A binder for this site on the lysozyme inhibitor from Alkalicaulis satelles has a mixed surface to satisfy. Greasy side chains on strands and loops lie among acidic groups, so covering the nonpolar patches risks burying a charge without a partner. The binder here is a 118-residue nanobody. Every complex is a model, and every binding outcome is a prediction drawn from it, not a measurement.

Target sequence: MLAACGEREPNADLPPTAPANPFAEAELHRFVCGELEVNARFIEDRARLEADSQTIDLIQVEAASGARYEAAGDPLTVFWSQGDEASLTLSGESYPECQRVSGE

Starting nanobody: QVQLQESGGGLVQAGGSLRLSCAASGSLSDFRVSGWYRQAPGKEREFVAAIKNDGSTYYADSVKGRFTISRDNAKNTVYLQMNSLKPEDTAVYYCAVMPPDPRDPPYWGQGTQVTVSS

Predicted starting complex, target first:
Amino acid sequence: MLAACGEREPNADLPPTAPANPFAEAELHRFVCGELEVNARFIEDRARLEADSQTIDLIQVEAASGARYEAAGDPLTVFWSQGDEASLTLSGESYPECQRVSGE
Amino acid sequence: QVQLQESGGGLVQAGGSLRLSCAASGSLSDFRVSGWYRQAPGKEREFVAAIKNDGSTYYADSVKGRFTISRDNAKNTVYLQMNSLKPEDTAVYYCAVMPPDPRDPPYWGQGTQVTVSS
Repeated sequence: MLAACGEREPNADLPPTAPANPFAEAELHRFVCGELEVNARFIEDRARLEADSQTIDLIQVEAASGARYEAAGDPLTVFWSQGDEASLTLSGESYPECQRVSGE
Repeated sequence: QVQLQESGGGLVQAGGSLRLSCAASGSLSDFRVSGWYRQAPGKEREFVAAIKNDGSTYYADSVKGRFTISRDNAKNTVYLQMNSLKPEDTAVYYCAVMPPDPRDPPYWGQGTQVTVSS
């Protein structure tokens, strides 16, 4: 990591090489898609999903309605939500319609 | 309902080229994404390449620089040009298209075999 400044607080001027998880303080949103539980966190135009022991990072893209998120390297991995309704496709495999459940 | 038919697979020597085609029964311009996946025996299906309705293209790292995806809307066909083929590219290649409404499931073809011999 760049050692940009010799003498301010020892780590304040250096970019952290291992920053805290940027999603750690983001609000948790829970969905159920059939039997699959999906935990979603959002920050700016990014989303992180945790489902079926996988972690999936997505970026928001334009949508006619609701909020649509796609994996940067695979646009057939898609999460969409509007209100309590959501949909999930993972690597082209679609899941039953998702519904928001209580957060925590 | 859309049906997809892949063609152009076959046996080819390492270093050779193949062009896969995926012909659609409906208009490809009605789909947000068209792409290719592949699956080798005993392995998970993996992403290969995709093209969006705005023309942007996406490639798996393992194929960048060797494979090119393209689409011909007049022929309702998606192509995958595969150059500099390696034995590791041996797989069944599947075409898929995703409708613009994310609540609609993608459509999949039946697959075409590509075998690259050394």

Numbering runs sequentially along each chain, without an antibody scheme. Substitutions are always in the nanobody, and each mutant is built on the current lead, initially the starting design.

The first mutant combines Arg32→Pro in CDR1 with Arg103→Phe in CDR3. Arg32 forms a salt bridge with the target's Glu70, hydrogen-bonds to its Glu62 backbone and lies against its like-charged Arg68. Arg103 rests on the target's Trp80 and pairs with Glu85. Predicted binding drops sharply. No reliable pose emerges, perhaps because both salt bridges go at once.

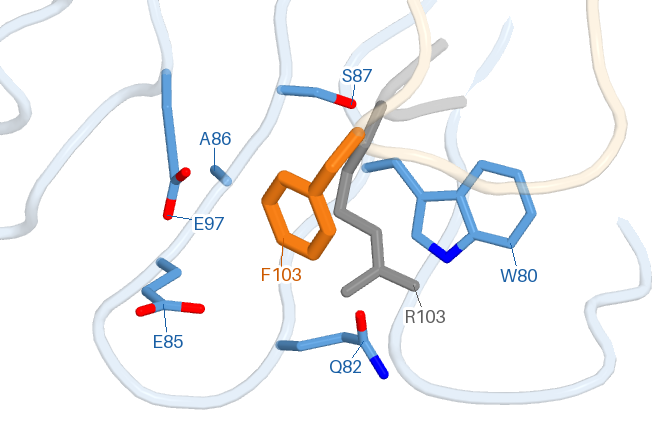
Arg103→Phe near the target's Trp80 and Glu85, with the old side chain gray, the new one orange and target residues blue. Here and below, any dashes link polar atoms that lie close in one sampled model; a bond that most other predictions lack is treated as absent in the text.

Next come Lys52→Arg in CDR2 and Pro102→Thr in CDR3. Lys52 pairs with the target's Glu70 and touches Pro75, while Pro102 sits on its Trp80 and makes a backbone hydrogen bond to Ser87. Modeled affinity decreases greatly relative to the current lead. The model cannot place this mutant confidently. Since charge is conserved, shape or loop rigidity may be responsible.

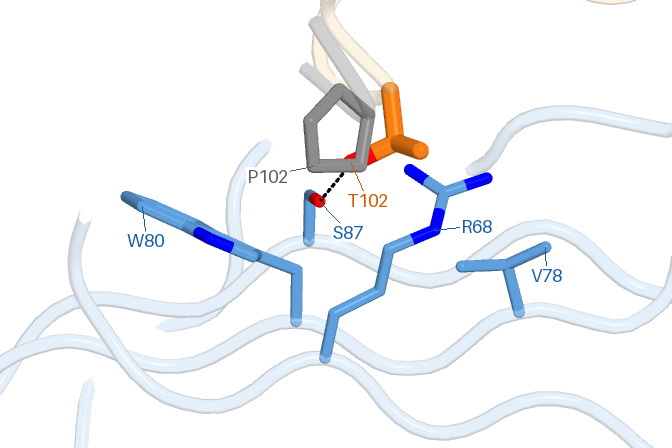
Pro102→Thr beside the target's Trp80 and Ser87.

Arg32→Gln with Lys52→Arg changes both partners of the target's Glu70. Predicted affinity stands below that of the current lead. Arg52 keeps the salt bridge but leaves Pro75, and Gln32 only grazes the target, so thinner contact is a plausible cause.

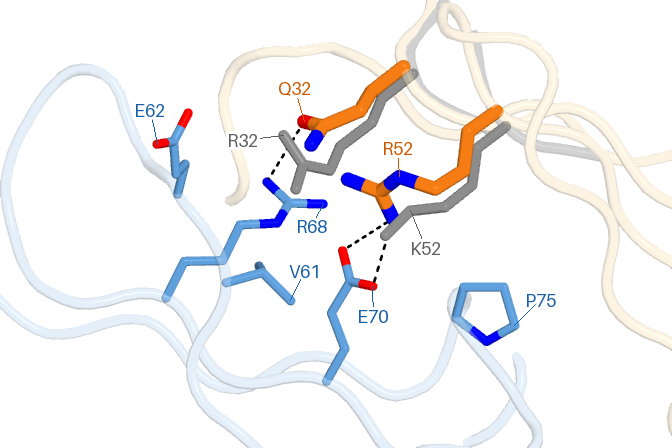
Arg32→Gln and Lys52→Arg around the target's Glu62, Arg68 and Glu70.

Val33→Ile enlarges a CDR1 side chain lying on the target's Pro75 and Leu76, and Arg103→Lys swaps the cation at its Trp80 and Glu85. The binding outlook is likely neutral. Both replacements reproduce the old contacts, as their similar chemistry would suggest, and the current lead stays.

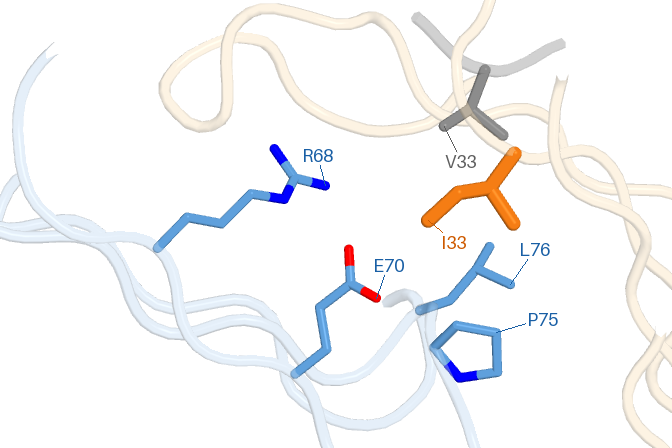
Val33→Ile next to the target's Pro75 and Leu76.

Ala50→Tyr and Tyr58→Val alter CDR2 residues that both touch the target's Pro75. According to the model, the pair decreases binding. Tyr50 still meets Pro75, but Val58 merely brushes Gly73. Elsewhere, Arg32 loses its bond to the target's Glu62 and Arg103 its bridge to Glu85, hinting that the redistributed bulk shifts the nanobody.

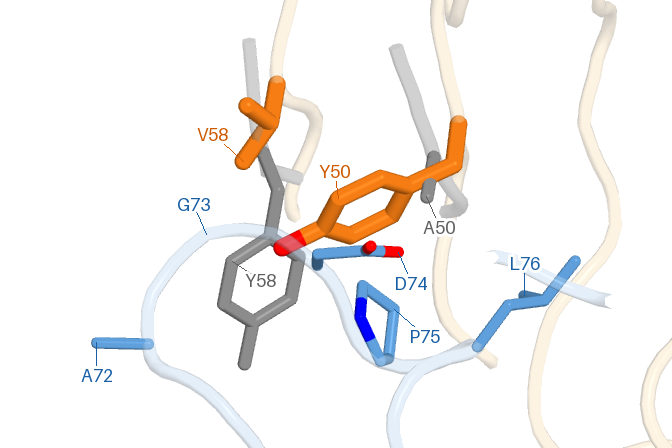
Ala50→Tyr and Tyr58→Val by the target's Gly73 and Pro75.

Val33→Thr puts a hydroxyl by the target's Pro75 and Leu76, while Ser34→Ala changes a neighbor with no lasting target contact. Modeling suggests that the binder gains affinity, and this mutant becomes the current lead. Thr33 touches Pro75 and Ala34 stays off the target, so the contacts do not explain the gain.

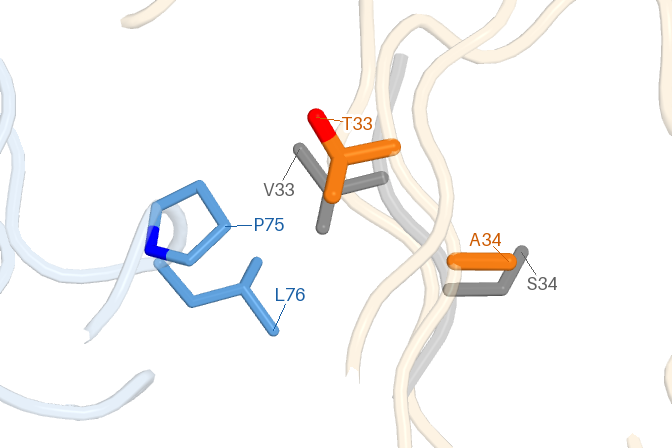
Val33→Thr and Ser34→Ala near the target's Pro75 and Leu76.

Pro99→Tyr and Pro102→Gln replace two CDR3 prolines, one skimming the target's Arg68, the other seated at its Trp80 and Ser87. Computed binding goes down steeply. Neither new residue holds on to the target, and the nanobody's Pro100 loses its backbone bond to Arg68. The prolines may have been holding the loop in shape.

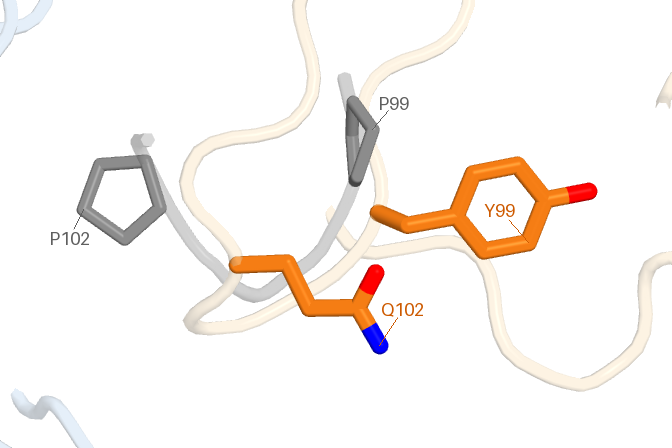
Pro102→Gln and Pro99→Tyr, with the old binder laid onto the new pose.

Ala96→Ile extends a CDR3 residue that scarcely reaches the target's Leu76, and Pro102→Leu revisits the position over Trp80. Predicted affinity decreases against the current lead. Ile96 now meets the target's Leu76 and Gly92, and Leu102 spreads across Arg68, Val78, Trp80 and Ser87. However, the backbone bond to Ser87 disappears and the nanobody's Phe47 slips from Pro75 to Leu76. Extra nonpolar contact apparently cannot make up for altered geometry.

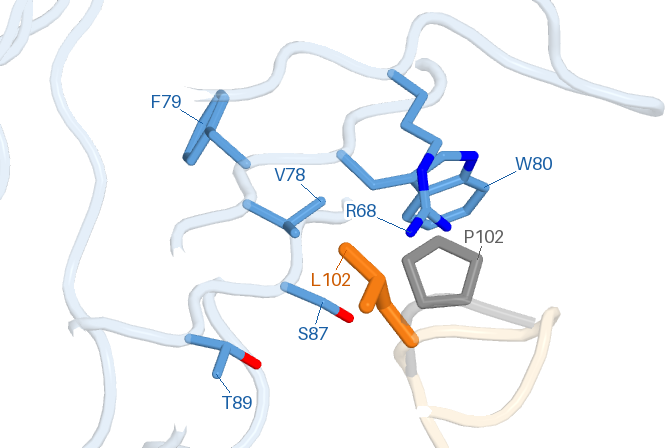
Pro102→Leu among the target's Arg68, Val78, Trp80 and Ser87.

Met98→Ile changes the CDR3 side chain covering the target's Leu76 and Val78, and Pro102→Phe offers an aromatic ring to its Trp80. Modeled affinity falls far below that of the current lead. There is no dependable pose to inspect, though every mutant lacking Pro102 has now fared worse.

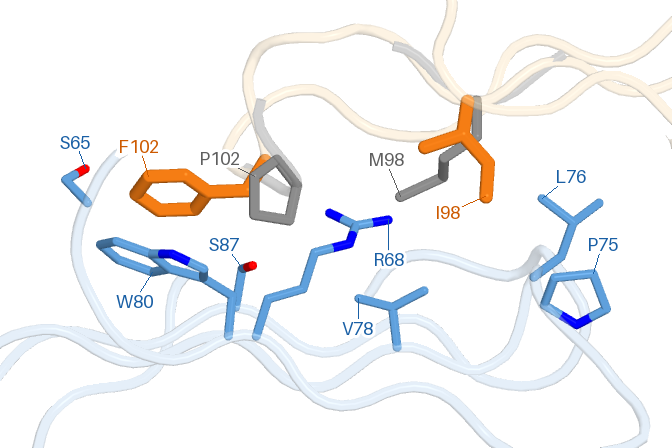
Pro102→Phe and Met98→Ile near the target's Leu76, Val78 and Trp80.

Lys52→Glu reverses the charge facing the target's Glu70, alongside Val97→Tyr at a CDR3 position without steady target contact. The outlook for binding is likely negative. Glu52 still touches Pro75, but now sets one carboxylate near another. With Tyr97 also off the target, repulsion is the simplest reading.

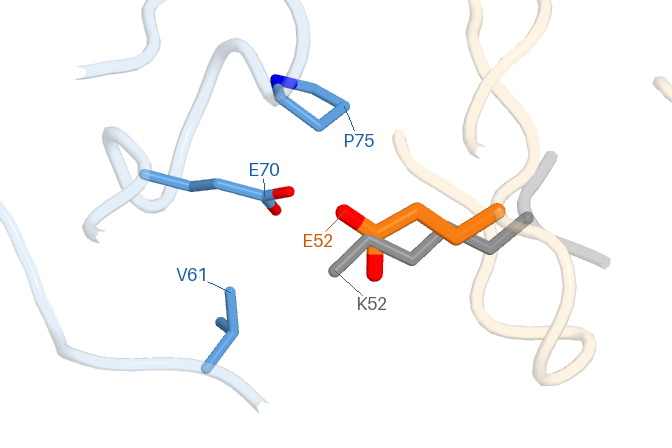
Lys52→Glu facing the target's Glu70 and Pro75.

Arg32→Gly removes the side chain spanning the target's Glu62, Arg68 and Glu70, and Thr33→Ser trims a methyl beside its Pro75. In the model, this weakens binding greatly. Ser33 retains Pro75, but Gly32 makes no stable contact. Lost coverage and a floppier CDR1 could both contribute.

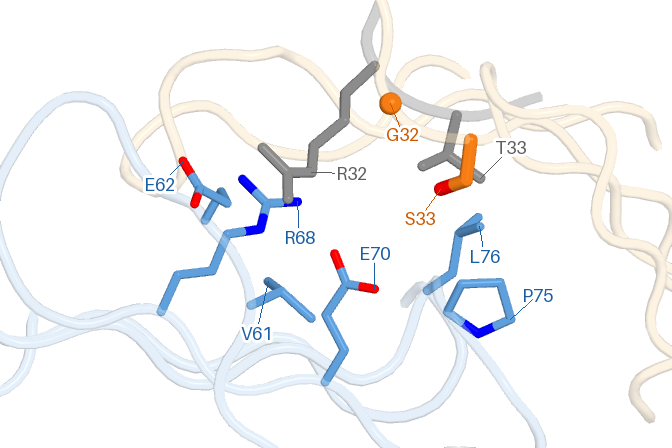
Arg32→Gly and Thr33→Ser near the target's Arg68, Glu70 and Pro75.

Arg32→Asn and Arg103→Val put short, neutral side chains in place of the partners of the target's Glu70 and Glu85. Modeling suggests a large loss of affinity. No trustworthy pose results, echoing the earlier mutant that lacked both arginines.

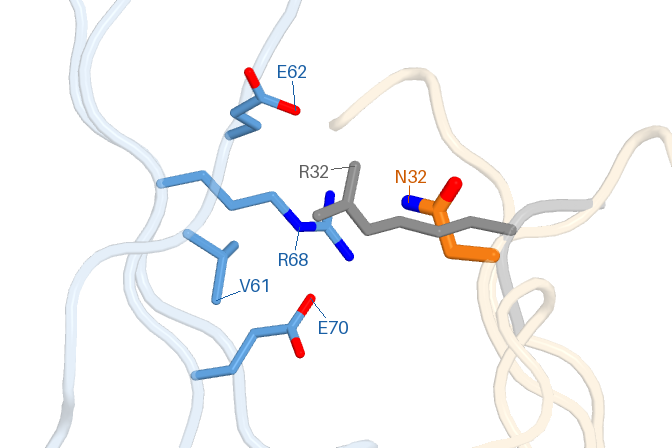
Arg32→Asn by the target's Glu62, Arg68 and Glu70.

Lys52→Arg returns at the target's Glu70 and Pro75, now with Arg103→Tyr at its Trp80 and Glu85. Predicted binding goes far down, and the pose is again uncertain. Tyrosine cannot form the salt bridge to Glu85, but Arg52 has appeared only in weaker mutants, so either could be at fault.

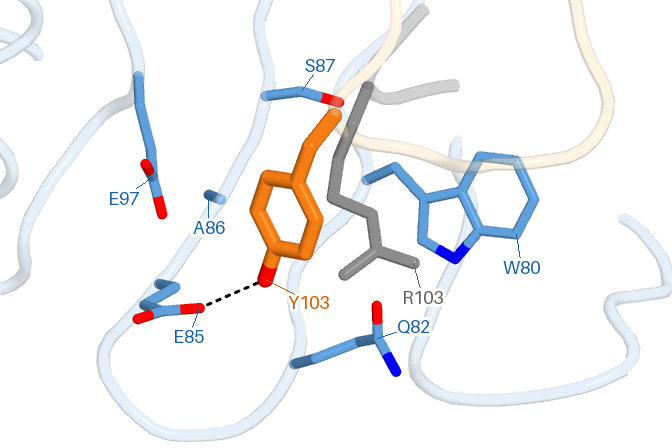
Arg103→Tyr near the target's Trp80, Gln82 and Glu85.

Asp104→Leu and Pro105→Lys lie at the rim of CDR3, where Asp104 has no persistent target contact and Pro105 just reaches the target's Ser94. Computed affinity increases, making this the current lead. The contacts hardly change. Removing a negative charge and adding a positive one may suit this acidic target, or the loop may simply settle differently.

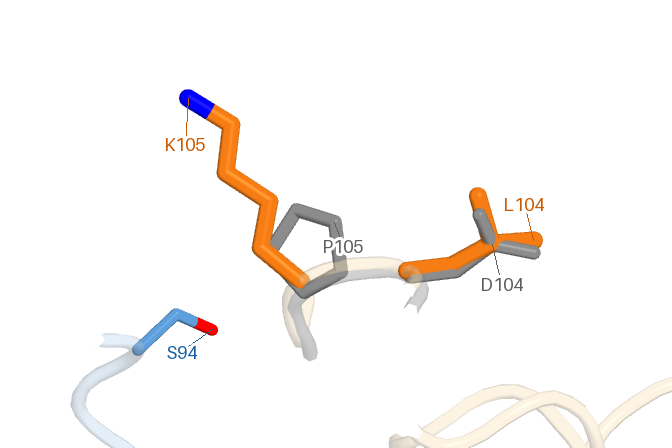
Pro105→Lys and Asp104→Leu near the target's Ser94.

Thr33→Met lengthens a side chain that touches the target's Pro75 and Leu76 in the current lead, while Lys105→Thr removes the cation near its Ser94. Predicted affinity ends up far below the current lead's. Without a credible pose, crowding by methionine and loss of charge both remain guesses.

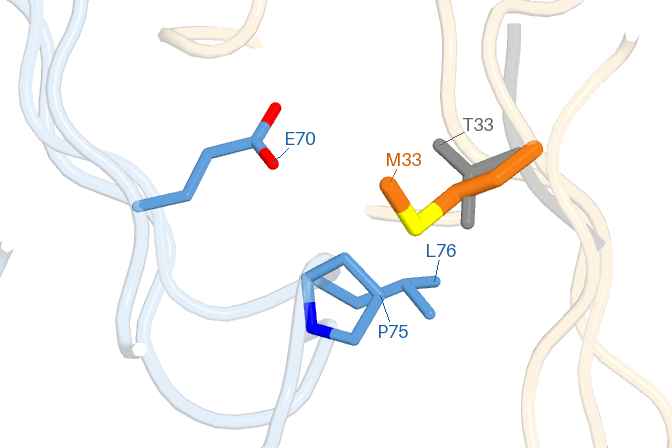
Thr33→Met near the target's Pro75 and Leu76, with the mutant laid onto the earlier design's pose.

Arg32→His again changes the residue facing the target's Glu62, Arg68 and Glu70, and Pro106→Thr replaces a CDR3 proline resting on its Thr89 and Gly92. The binding outlook is likely positive, and this mutant becomes the current lead. His32 gives up Glu62 and Glu70 but lies against Arg68 and hydrogen-bonds to it, probably easing the repulsion between cations. Thr106 brings a hydroxyl and a backbone NH that proline lacks, and hydrogen-bonds to the target's Ser94 and Gly92 backbone. Arg103 gains a bond to the target's Gln82, while Pro100 loses its bond to Arg68. Either substitution could account for the gain.

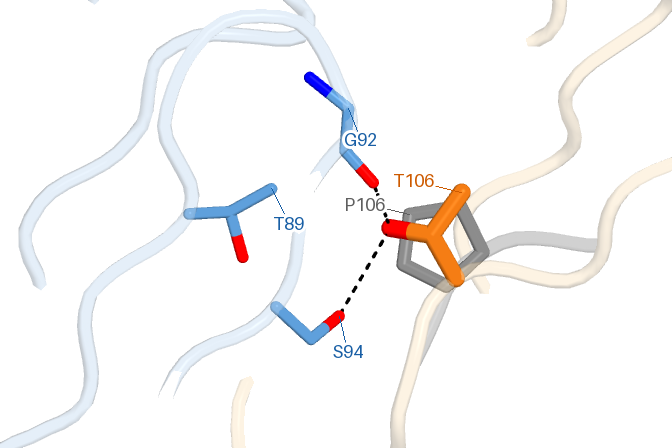
Pro106→Thr beside the target's Thr89, Gly92 and Ser94.

That mutant is the best design overall, carrying Arg32→His, Val33→Thr, Ser34→Ala, Asp104→Leu, Pro105→Lys and Pro106→Thr. Its interface is confidently modeled, and its predicted binding is far better than the starting design's.

Final nanobody: QVQLQESGGGLVQAGGSLRLSCAASGSLSDFHTAGWYRQAPGKEREFVAAIKNDGSTYYADSVKGRFTISRDNAKNTVYLQMNSLKPEDTAVYYCAVMPPDPRLKTYWGQGTQVTVSS

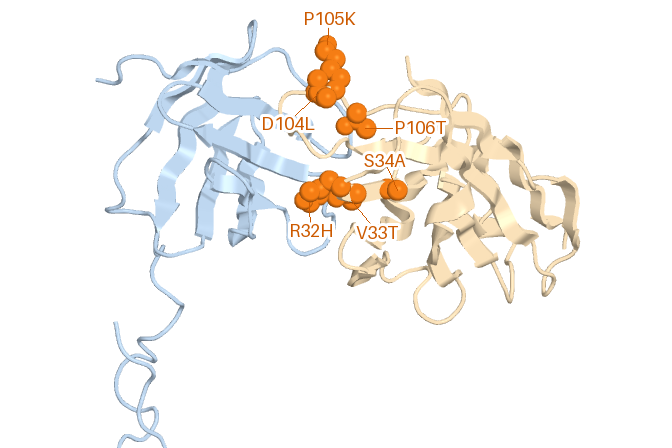
The whole final complex, with the target pale blue, the binder pale orange and side chains that differ from the start as orange spheres.

The predictions favor a binder that covers the target's Pro75, Leu76 and Val78 with well-fitted side chains: a small branched residue at nanobody position 33, plus Ala50, Tyr58 and Met98. The framework residues Tyr37, Arg45, Phe47 and Trp108, never varied, grip the target's loops around Asp74 and Glu93. Lysine at 52 suits the target's Glu70, and arginine or lysine at 103 suits its Trp80 and Glu85, with Pro102 holding the neighboring backbone. Position 32 seems to need real contact with the target's Arg68, which histidine supplies without a salt bridge. At the rim, the models favor Leu104 with Lys105, and a hydrogen-bonding threonine at 106.

Because substitutions came in pairs, individual assignments remain inferences. On that evidence, the predictions argue against replacing Pro102, neutralizing position 103, putting glutamate or arginine at 52, stripping contact from 32, or moving bulk from 58 to 50.